A minibinder for a bacterial carrier domain-containing protein

The binder covered a largely helical face of its target, a bacterial carrier domain-containing protein. Two leucines and an alanine formed a nonpolar patch there, bordered by glutamines, a methionine and several acidic side chains.

Target sequence: MRKLTIEHLNQIIHECMGEPNIVTEDGLDNTFPELGCDSLAILQVEARLTQDFGVPIQELMFQKMTPRLALAYVNDNAANNDYIHMGV

Starting binder, 93 residues: SIMRKQIIKIIKMAIEYATKLIAGKGDAKKLYKRLIGGLKSLKELMKPQGLVDDEVSEEIKKLIEKAKKSDSNDDEVKKEMLKLLKKLLKIAQ

Structure prediction before any mutation:
């Protein structure tokens, strides 16, 4: 079963923003805005996660979502979804 | 659909960034980089949604490649990005 990892999340952010390694182990509890993601980046990451994992990420990412919560949310929802589209 | 609505939000915000960039407002290098990222995301998101065909998808790819070889001082590339974004907005709406 494929799961969202820190490496995968950083690749998505890198594609969206051109900035590598925004998410670090030390930053897992910082919100995406605190890590440097602006409004456009947040919309893009939400769309990519929805497309790749079949889960919606609401606008709460702007203010309250952290990488730790996003990883948990996506991976919990992925466990309940059809994983064919995620390359399992 | 939820994804189509998200795509429209992305396009509208990218248009705002392109407008700021052309008007000389904000951090030009950052806005330029973010527009390239925006076009990449739209290319990846719109085709699976059936919103763009191979021809439009190739148009996006070619502009991304052109933009990567240029910089935020290239007025023609900035105007091309805005024009393409407006075209994509019409398609998505």
């Amino acid at each position: 079963m494929r799961k969202l990892t820190i490496e995968h999340l950083n690749q998505i952010i890198h594609e969206c923003m051109g900035e590598p390694n925004i998410v670090t182990e030390d930053g897992l509890d910082n919100t995406f805005p605190e890590l440097g993601c602006d409004s456009l980046a947040i919309l893009q990451v939400e769309a990519r996660l929805t497309q790749d994992f079949g889960v919606p990420i609401q606008e709460l990412m702007f203010q309250k979502m952290t990488p730790r919560l996003a990883l948990a949310y996506v991976n919990d929802n992925a466990a309940n979804n059809d994983y064919i589209h995620m390359g399992v | 659909s939820i994804m189509r609505k998200q795509i429209i939000k992305i396009i509208k915000m990218a248009i705002e960034y392109a407008t700021k960039l052309i008007a000389g407002k904000g951090d030009a290098k950052k806005l330029y980089k973010r527009l390239i990222g925006g076009l990449k995301s739209l290319k990846e998101l719109m085709k699976p949604q059936g919103l763009v065909d191979d021809e439009v998808s190739e148009e996006i790819k070619k502009l991304i490649e052109k933009a990567k070889k240029s910089d935020s001082n290239d007025d023609e590339v900035k105007k091309e990005m805005l024009k393409l974004l407006k075209k994509l907005l019409k398609i998505a709406q």

The binder's first two helices lay across this face, and every mutation was made in the binder. All structures and effects on binding described here were computed, and none was measured.

The first round combined G37Y and K83S. Gly37, in helix 2, had made a backbone hydrogen bond to the target's Gln44, while Lys83, in helix 4, had no lasting contact. Predicted affinity rose, and both mutations were kept. Tyr37 lay against the target's Met17 and Gly18, whereas Ser83 stayed off the interface. The added aromatic surface was the likelier cause, although neither mutation was tested alone.

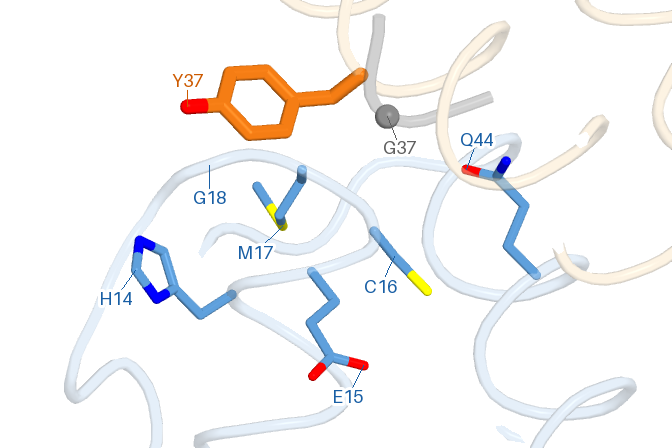
G37Y near the target's Met17, Gly18 and Gln44, with the old side chain gray, the new one orange and target residues blue. Dashes in these pictures mark polar contacts in a single prediction; a bond that most other predictions lack is treated as absent in the text.

Round two made E44A in helix 2, where Glu44 only grazed the target's Gln51. Computed binding held level, and the mutation was left behind. Alanine was just as marginal a contact, suggesting that the acidic side chain had contributed little.

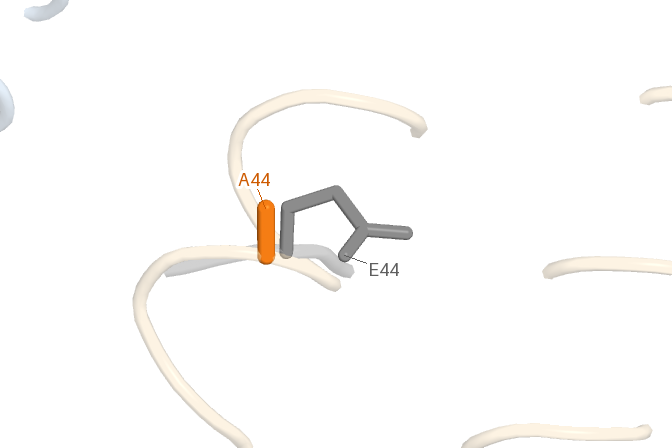
E44A, with no target residue close enough to be drawn.

In round three, Q6H replaced a helix 1 glutamine that hydrogen-bonded to the target's Glu46 and Leu43 backbone and rested on Ala47 and Ile57. The swap was predicted to be harmless but was not adopted. His6 made only faint contacts, so those hydrogen bonds were apparently dispensable.

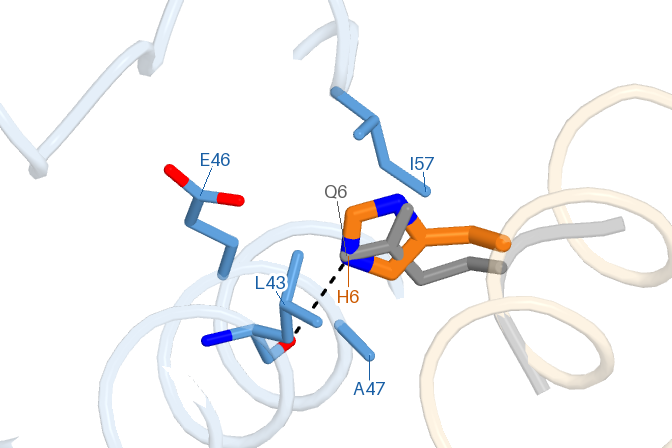
Q6H beside the target's Leu43, Glu46, Ala47 and Ile57.

Round four paired Y17S with L42S. Tyr17, in helix 1, hydrogen-bonded to the target's Asp38 and leaned on Asp38 and Leu40, while Leu42, in helix 2, brushed Gln44. The modelled interaction got weaker, and the pair was dropped. Ser17 scarcely reached the target's Leu40, and Ser42 made no regular contact. Losing tyrosine's ring and hydroxyl probably mattered, though removing leucine may also have loosened the binder's own packing.

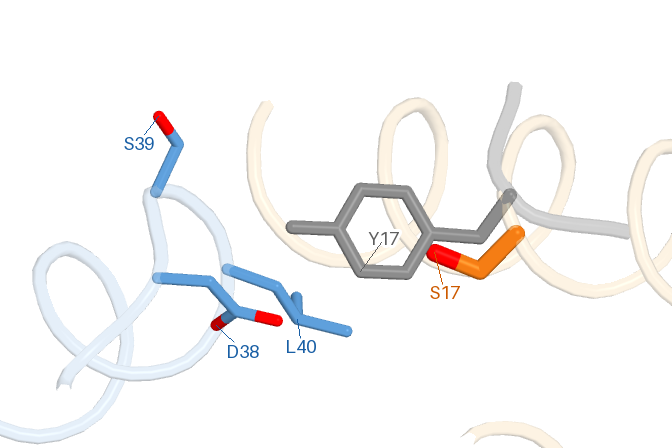
Y17S beside the target's Asp38, Ser39 and Leu40.

Round five tried K20E at a helix 1 lysine with no persistent target contact. Predicted affinity was essentially unchanged, and lysine stayed. Glutamate also remained clear of the target, which probably explains the tolerance of a reversed charge.

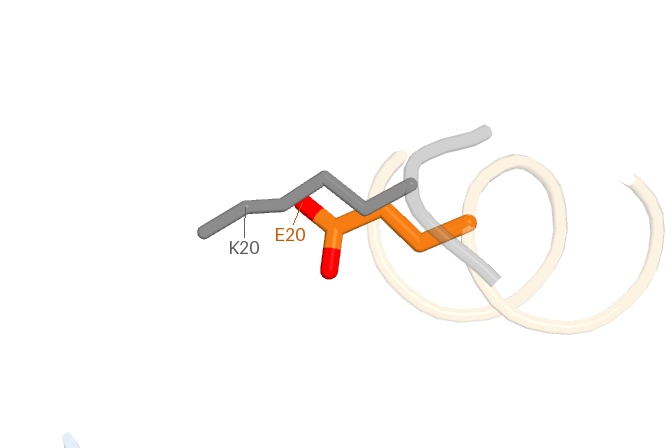
K20E, with no target residue near enough to show.

M13I and Y37M came together in round six. Met13, in helix 1, sat against the target's Ser39, Leu40 and Leu43, and Tyr37 against Met17 and Gly18. Computed binding went down, so neither was retained. Ile13 kept the same partners, but the binder's Met37 touched the target's Glu15 instead. The salt bridge from binder Lys33 to target Glu19 disappeared, as did the hydrogen bond from binder Ser41 to target Gln44. This pointed to the missing ring, without clearing isoleucine of blame.

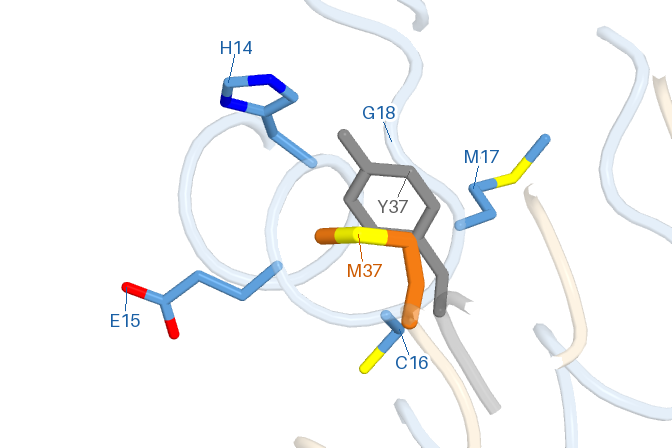
Y37M beside the target's stretch from His14 to Gly18.

Round seven introduced P48N in helix 2, where proline lightly touched the target's Gln51. The modelled interaction got neither stronger nor weaker, and proline remained. Asn48 settled against Gln51, while the binder's Ser41 traded its hydrogen bond to the target's Gln44 for contact with Cys16, perhaps offsetting any gain.

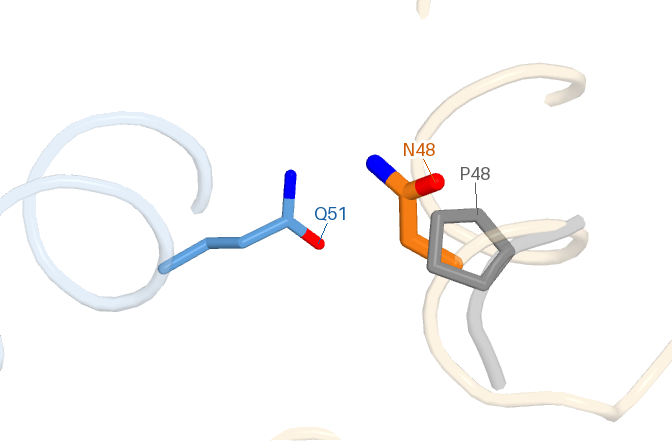
P48N beside the target's Gln51.

Round eight again replaced Pro48, at the fringe of the target's Gln51, combining P48N with N73K at a loop position off the interface. Computed binding hardly moved, and the best design so far stood. Asn48 again met Gln51, the binder's Ser41 again lost its hydrogen bond, and Lys73 found no stable partner.

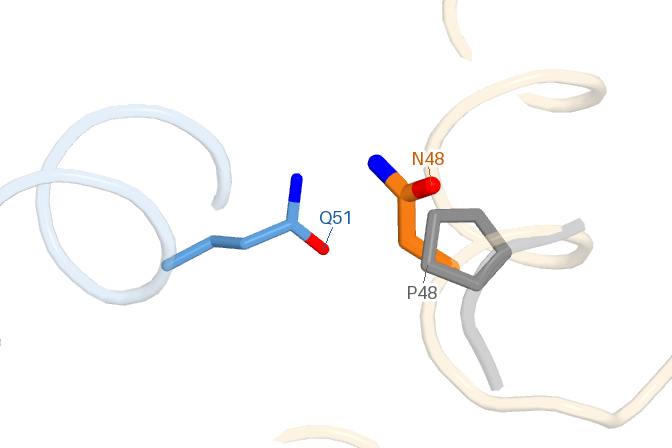
P48N, in the variant also carrying N73K, beside the target's Gln51.

In round nine, G38A altered a helix 2 glycine whose backbone hydrogen-bonded to the target's Gln44. The mutation was predicted to stabilize the complex and was carried forward. Ala38 only skimmed the target's Leu40 and Gln44, but the binder's Ser41 regained packing against Gln44. Since alanine favors helices more than glycine does, a steadier helix may have supplied the benefit.

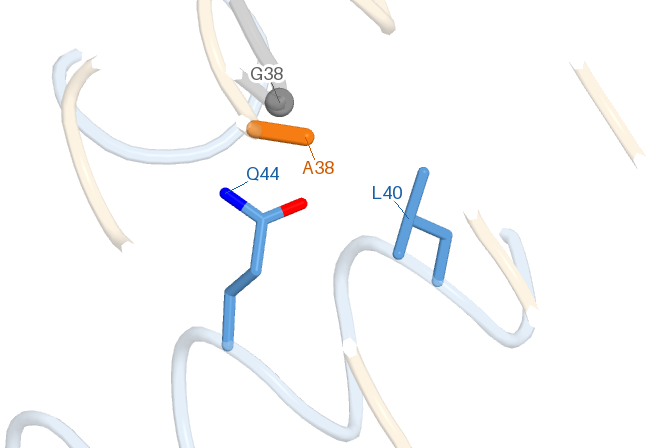
G38A beside the target's Leu40 and Gln44.

Round ten joined Q6R to A38E. Gln6 had its hydrogen bonds to the target's Leu43 and Glu46, and Ala38 lay at the edge of Leu40 and Gln44. Predicted affinity fell sharply, and both were discarded. The binder could not be placed reliably, leaving no contacts to interpret. A charge beside the target's nonpolar Leu40 may have been costly, but arginine could also have been responsible.

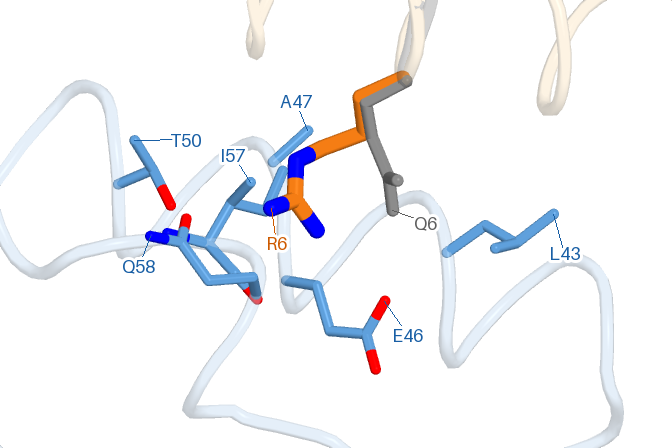
Q6R, laid onto the earlier design's pose, near the target's Leu43, Glu46, Ala47 and Thr50.

Round eleven made I10F and L45W. Ile10, in helix 1, nestled against the target's Leu43 and Gln44, and Leu45, in helix 2, against Ala47 and Gln51. The modelled interaction got much weaker, and the pair was set aside. Phe10 exchanged the target's Leu43 for Leu40, Trp45 kept only Ala47, and contacts along helix 1 rearranged. One or both rings were probably too bulky for these sites.

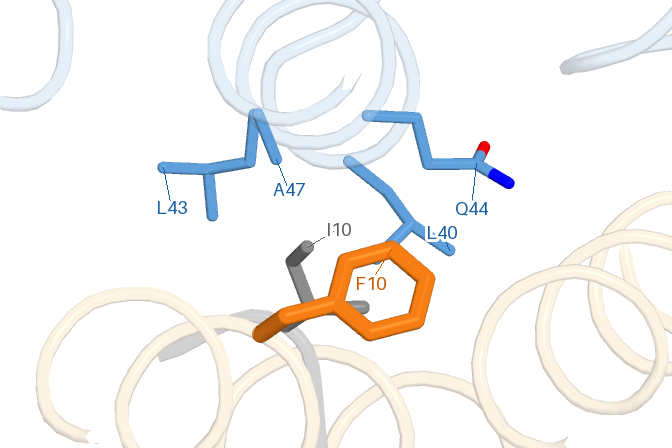
I10F among the target's Leu40, Leu43, Gln44 and Ala47.

Round twelve coupled I10V, at the residue resting on the target's Leu43 and Gln44, with A38L, at the one skimming Leu40 and Gln44. Together they were predicted to be harmless, and neither was taken up. Val10 preserved both contacts, and Leu38 packed more fully on its two neighbors. Extra bulk at one position may have compensated for less at the other.

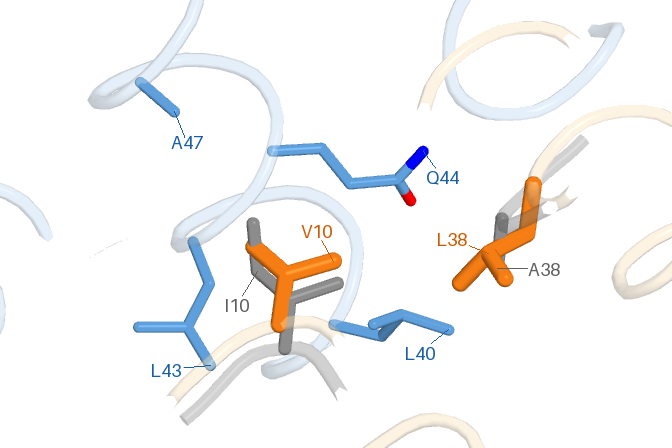
I10V and A38L with the target's Leu40, Leu43, Gln44 and Ala47.

In round thirteen, I10A alone replaced the isoleucine lying on the target's Leu43 and Gln44. Computed binding went down steeply, so isoleucine stayed. Ala10 hardly reached either residue, and the binder's Ser41 lost its hold on Gln44. A methyl group was apparently too small to fill the center of the interface.

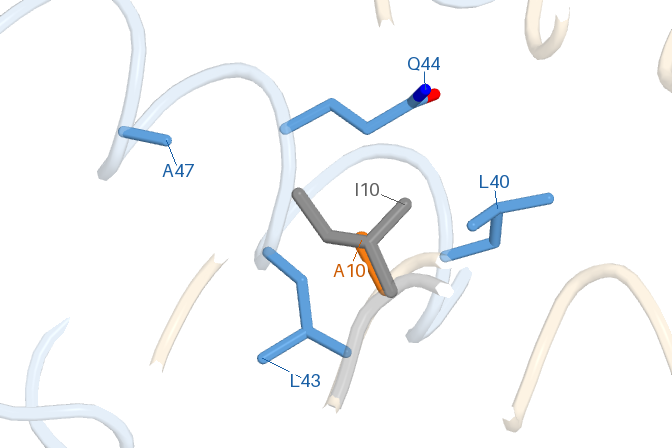
I10A facing the target's Leu40, Leu43, Gln44 and Ala47.

Round fourteen tested M13R, at the methionine covering the target's Ser39, Leu40 and Leu43. Predicted affinity rose, and this variant became the best design so far. Arg13 still lay along both leucines, but it also hydrogen-bonded to the target's Ser39 and formed a salt bridge with Glu59. Its long aliphatic stem seemed to replace methionine's packing while its charged tip reached the polar rim. Meanwhile, the binder's Gln6 gained a hydrogen bond to the target's Thr50.

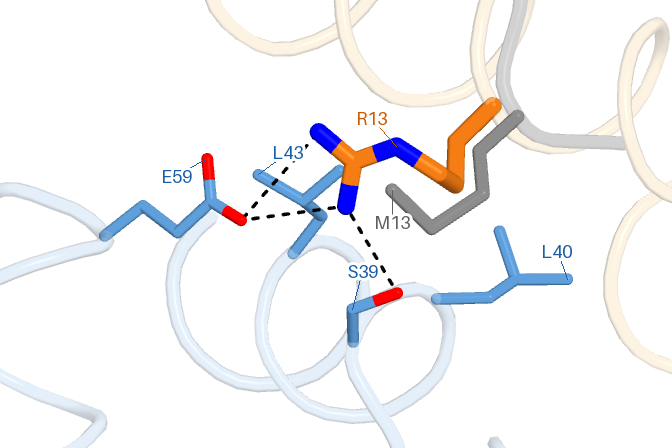
M13R with the target's Ser39, Leu40, Leu43 and Glu59.

Round fifteen combined A14D and R34Y. Ala14, in helix 1, brushed the target's Leu40, while Arg34, in helix 2, lay on Met17 and Leu40 and formed a salt bridge with Asp38. The pair was predicted to destabilize the complex severely and was rejected. No dependable binding arrangement emerged. Removing a salt bridge and placing an acid beside a leucine were both plausible causes.

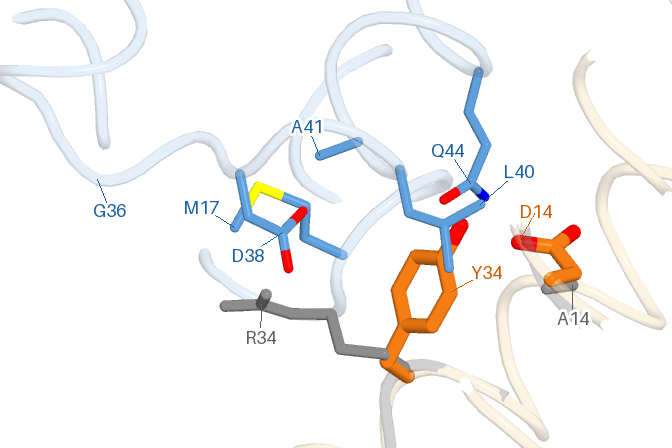
R34Y and A14D, laid onto the earlier design's pose, near the target's Met17, Asp38 and Leu40.

Round sixteen made I10L, again at the contact with the target's Leu43 and Gln44. Computed binding stayed about the same, and isoleucine was retained. Leu10 held both partners, suggesting that aliphatic volume mattered more than branching. A new salt bridge from binder Lys9 to target Glu59 brought no evident gain.

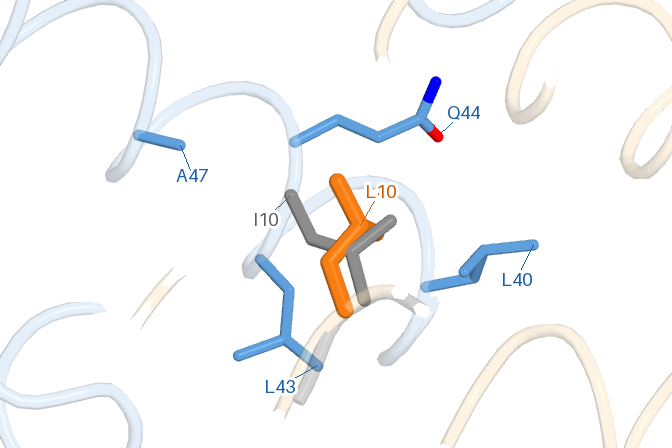
I10L next to the target's Leu40, Leu43, Gln44 and Ala47.

In round seventeen, R34E replaced the arginine that paired with the target's Asp38 and covered Met17 and Leu40. The mutation was predicted to be harmful and was not kept. Glu34 lost that packing and sat close to Asp38, probably turning attraction into repulsion.

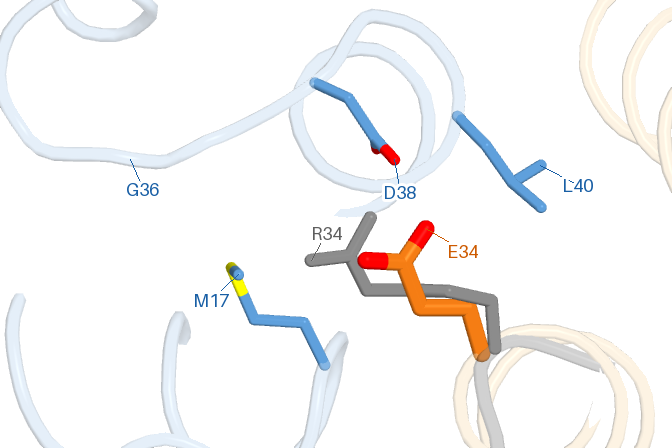
R34E near the target's Met17, Asp38 and Leu40.

The best design overall came from round fourteen and carried M13R, G37Y, G38A and K83S. Its predicted affinity was far above that of the starting binder, and its interface was modelled with confidence.

Final binder: SIMRKQIIKIIKRAIEYATKLIAGKGDAKKLYKRLIYALKSLKELMKPQGLVDDEVSEEIKKLIEKAKKSDSNDDEVKKEMLSLLKKLLKIAQ

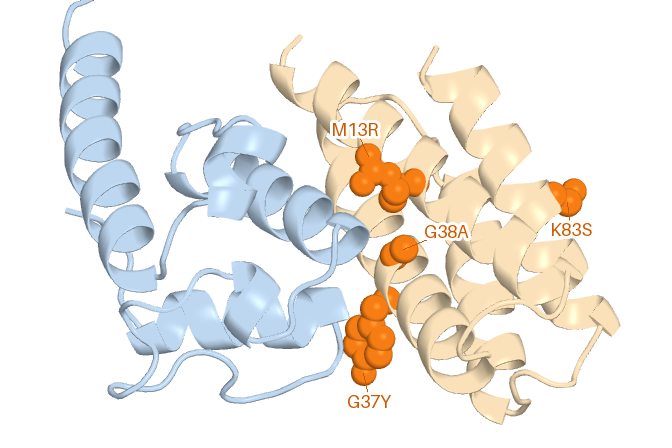
The final complex, with the target pale blue, the binder pale orange and side chains that differ from the start as orange spheres.

Against this target, the predictions favor a nonpolar center with positive charges around it. Binder position 10 suits isoleucine or leucine over the target's Leu43 and Gln44. Arginine at 13 reaches across the target's leucines to Ser39 and Glu59, and arginine at 34 pairs with Asp38. Alanine is preferred to glycine at 38. On the evidence of paired mutations, tyrosine suits 17, beside the target's Asp38 and Leu40, and 37, over Met17 and Gly18, while leucine is worth keeping at 45. The changes tried at binder positions 20, 44, 48 and 73 made little difference. The predictions argue against alanine at 10 and an acid at 34 and, less certainly, against large rings at 10 and 45 or acids at 14 and 38, beside the target's Leu40.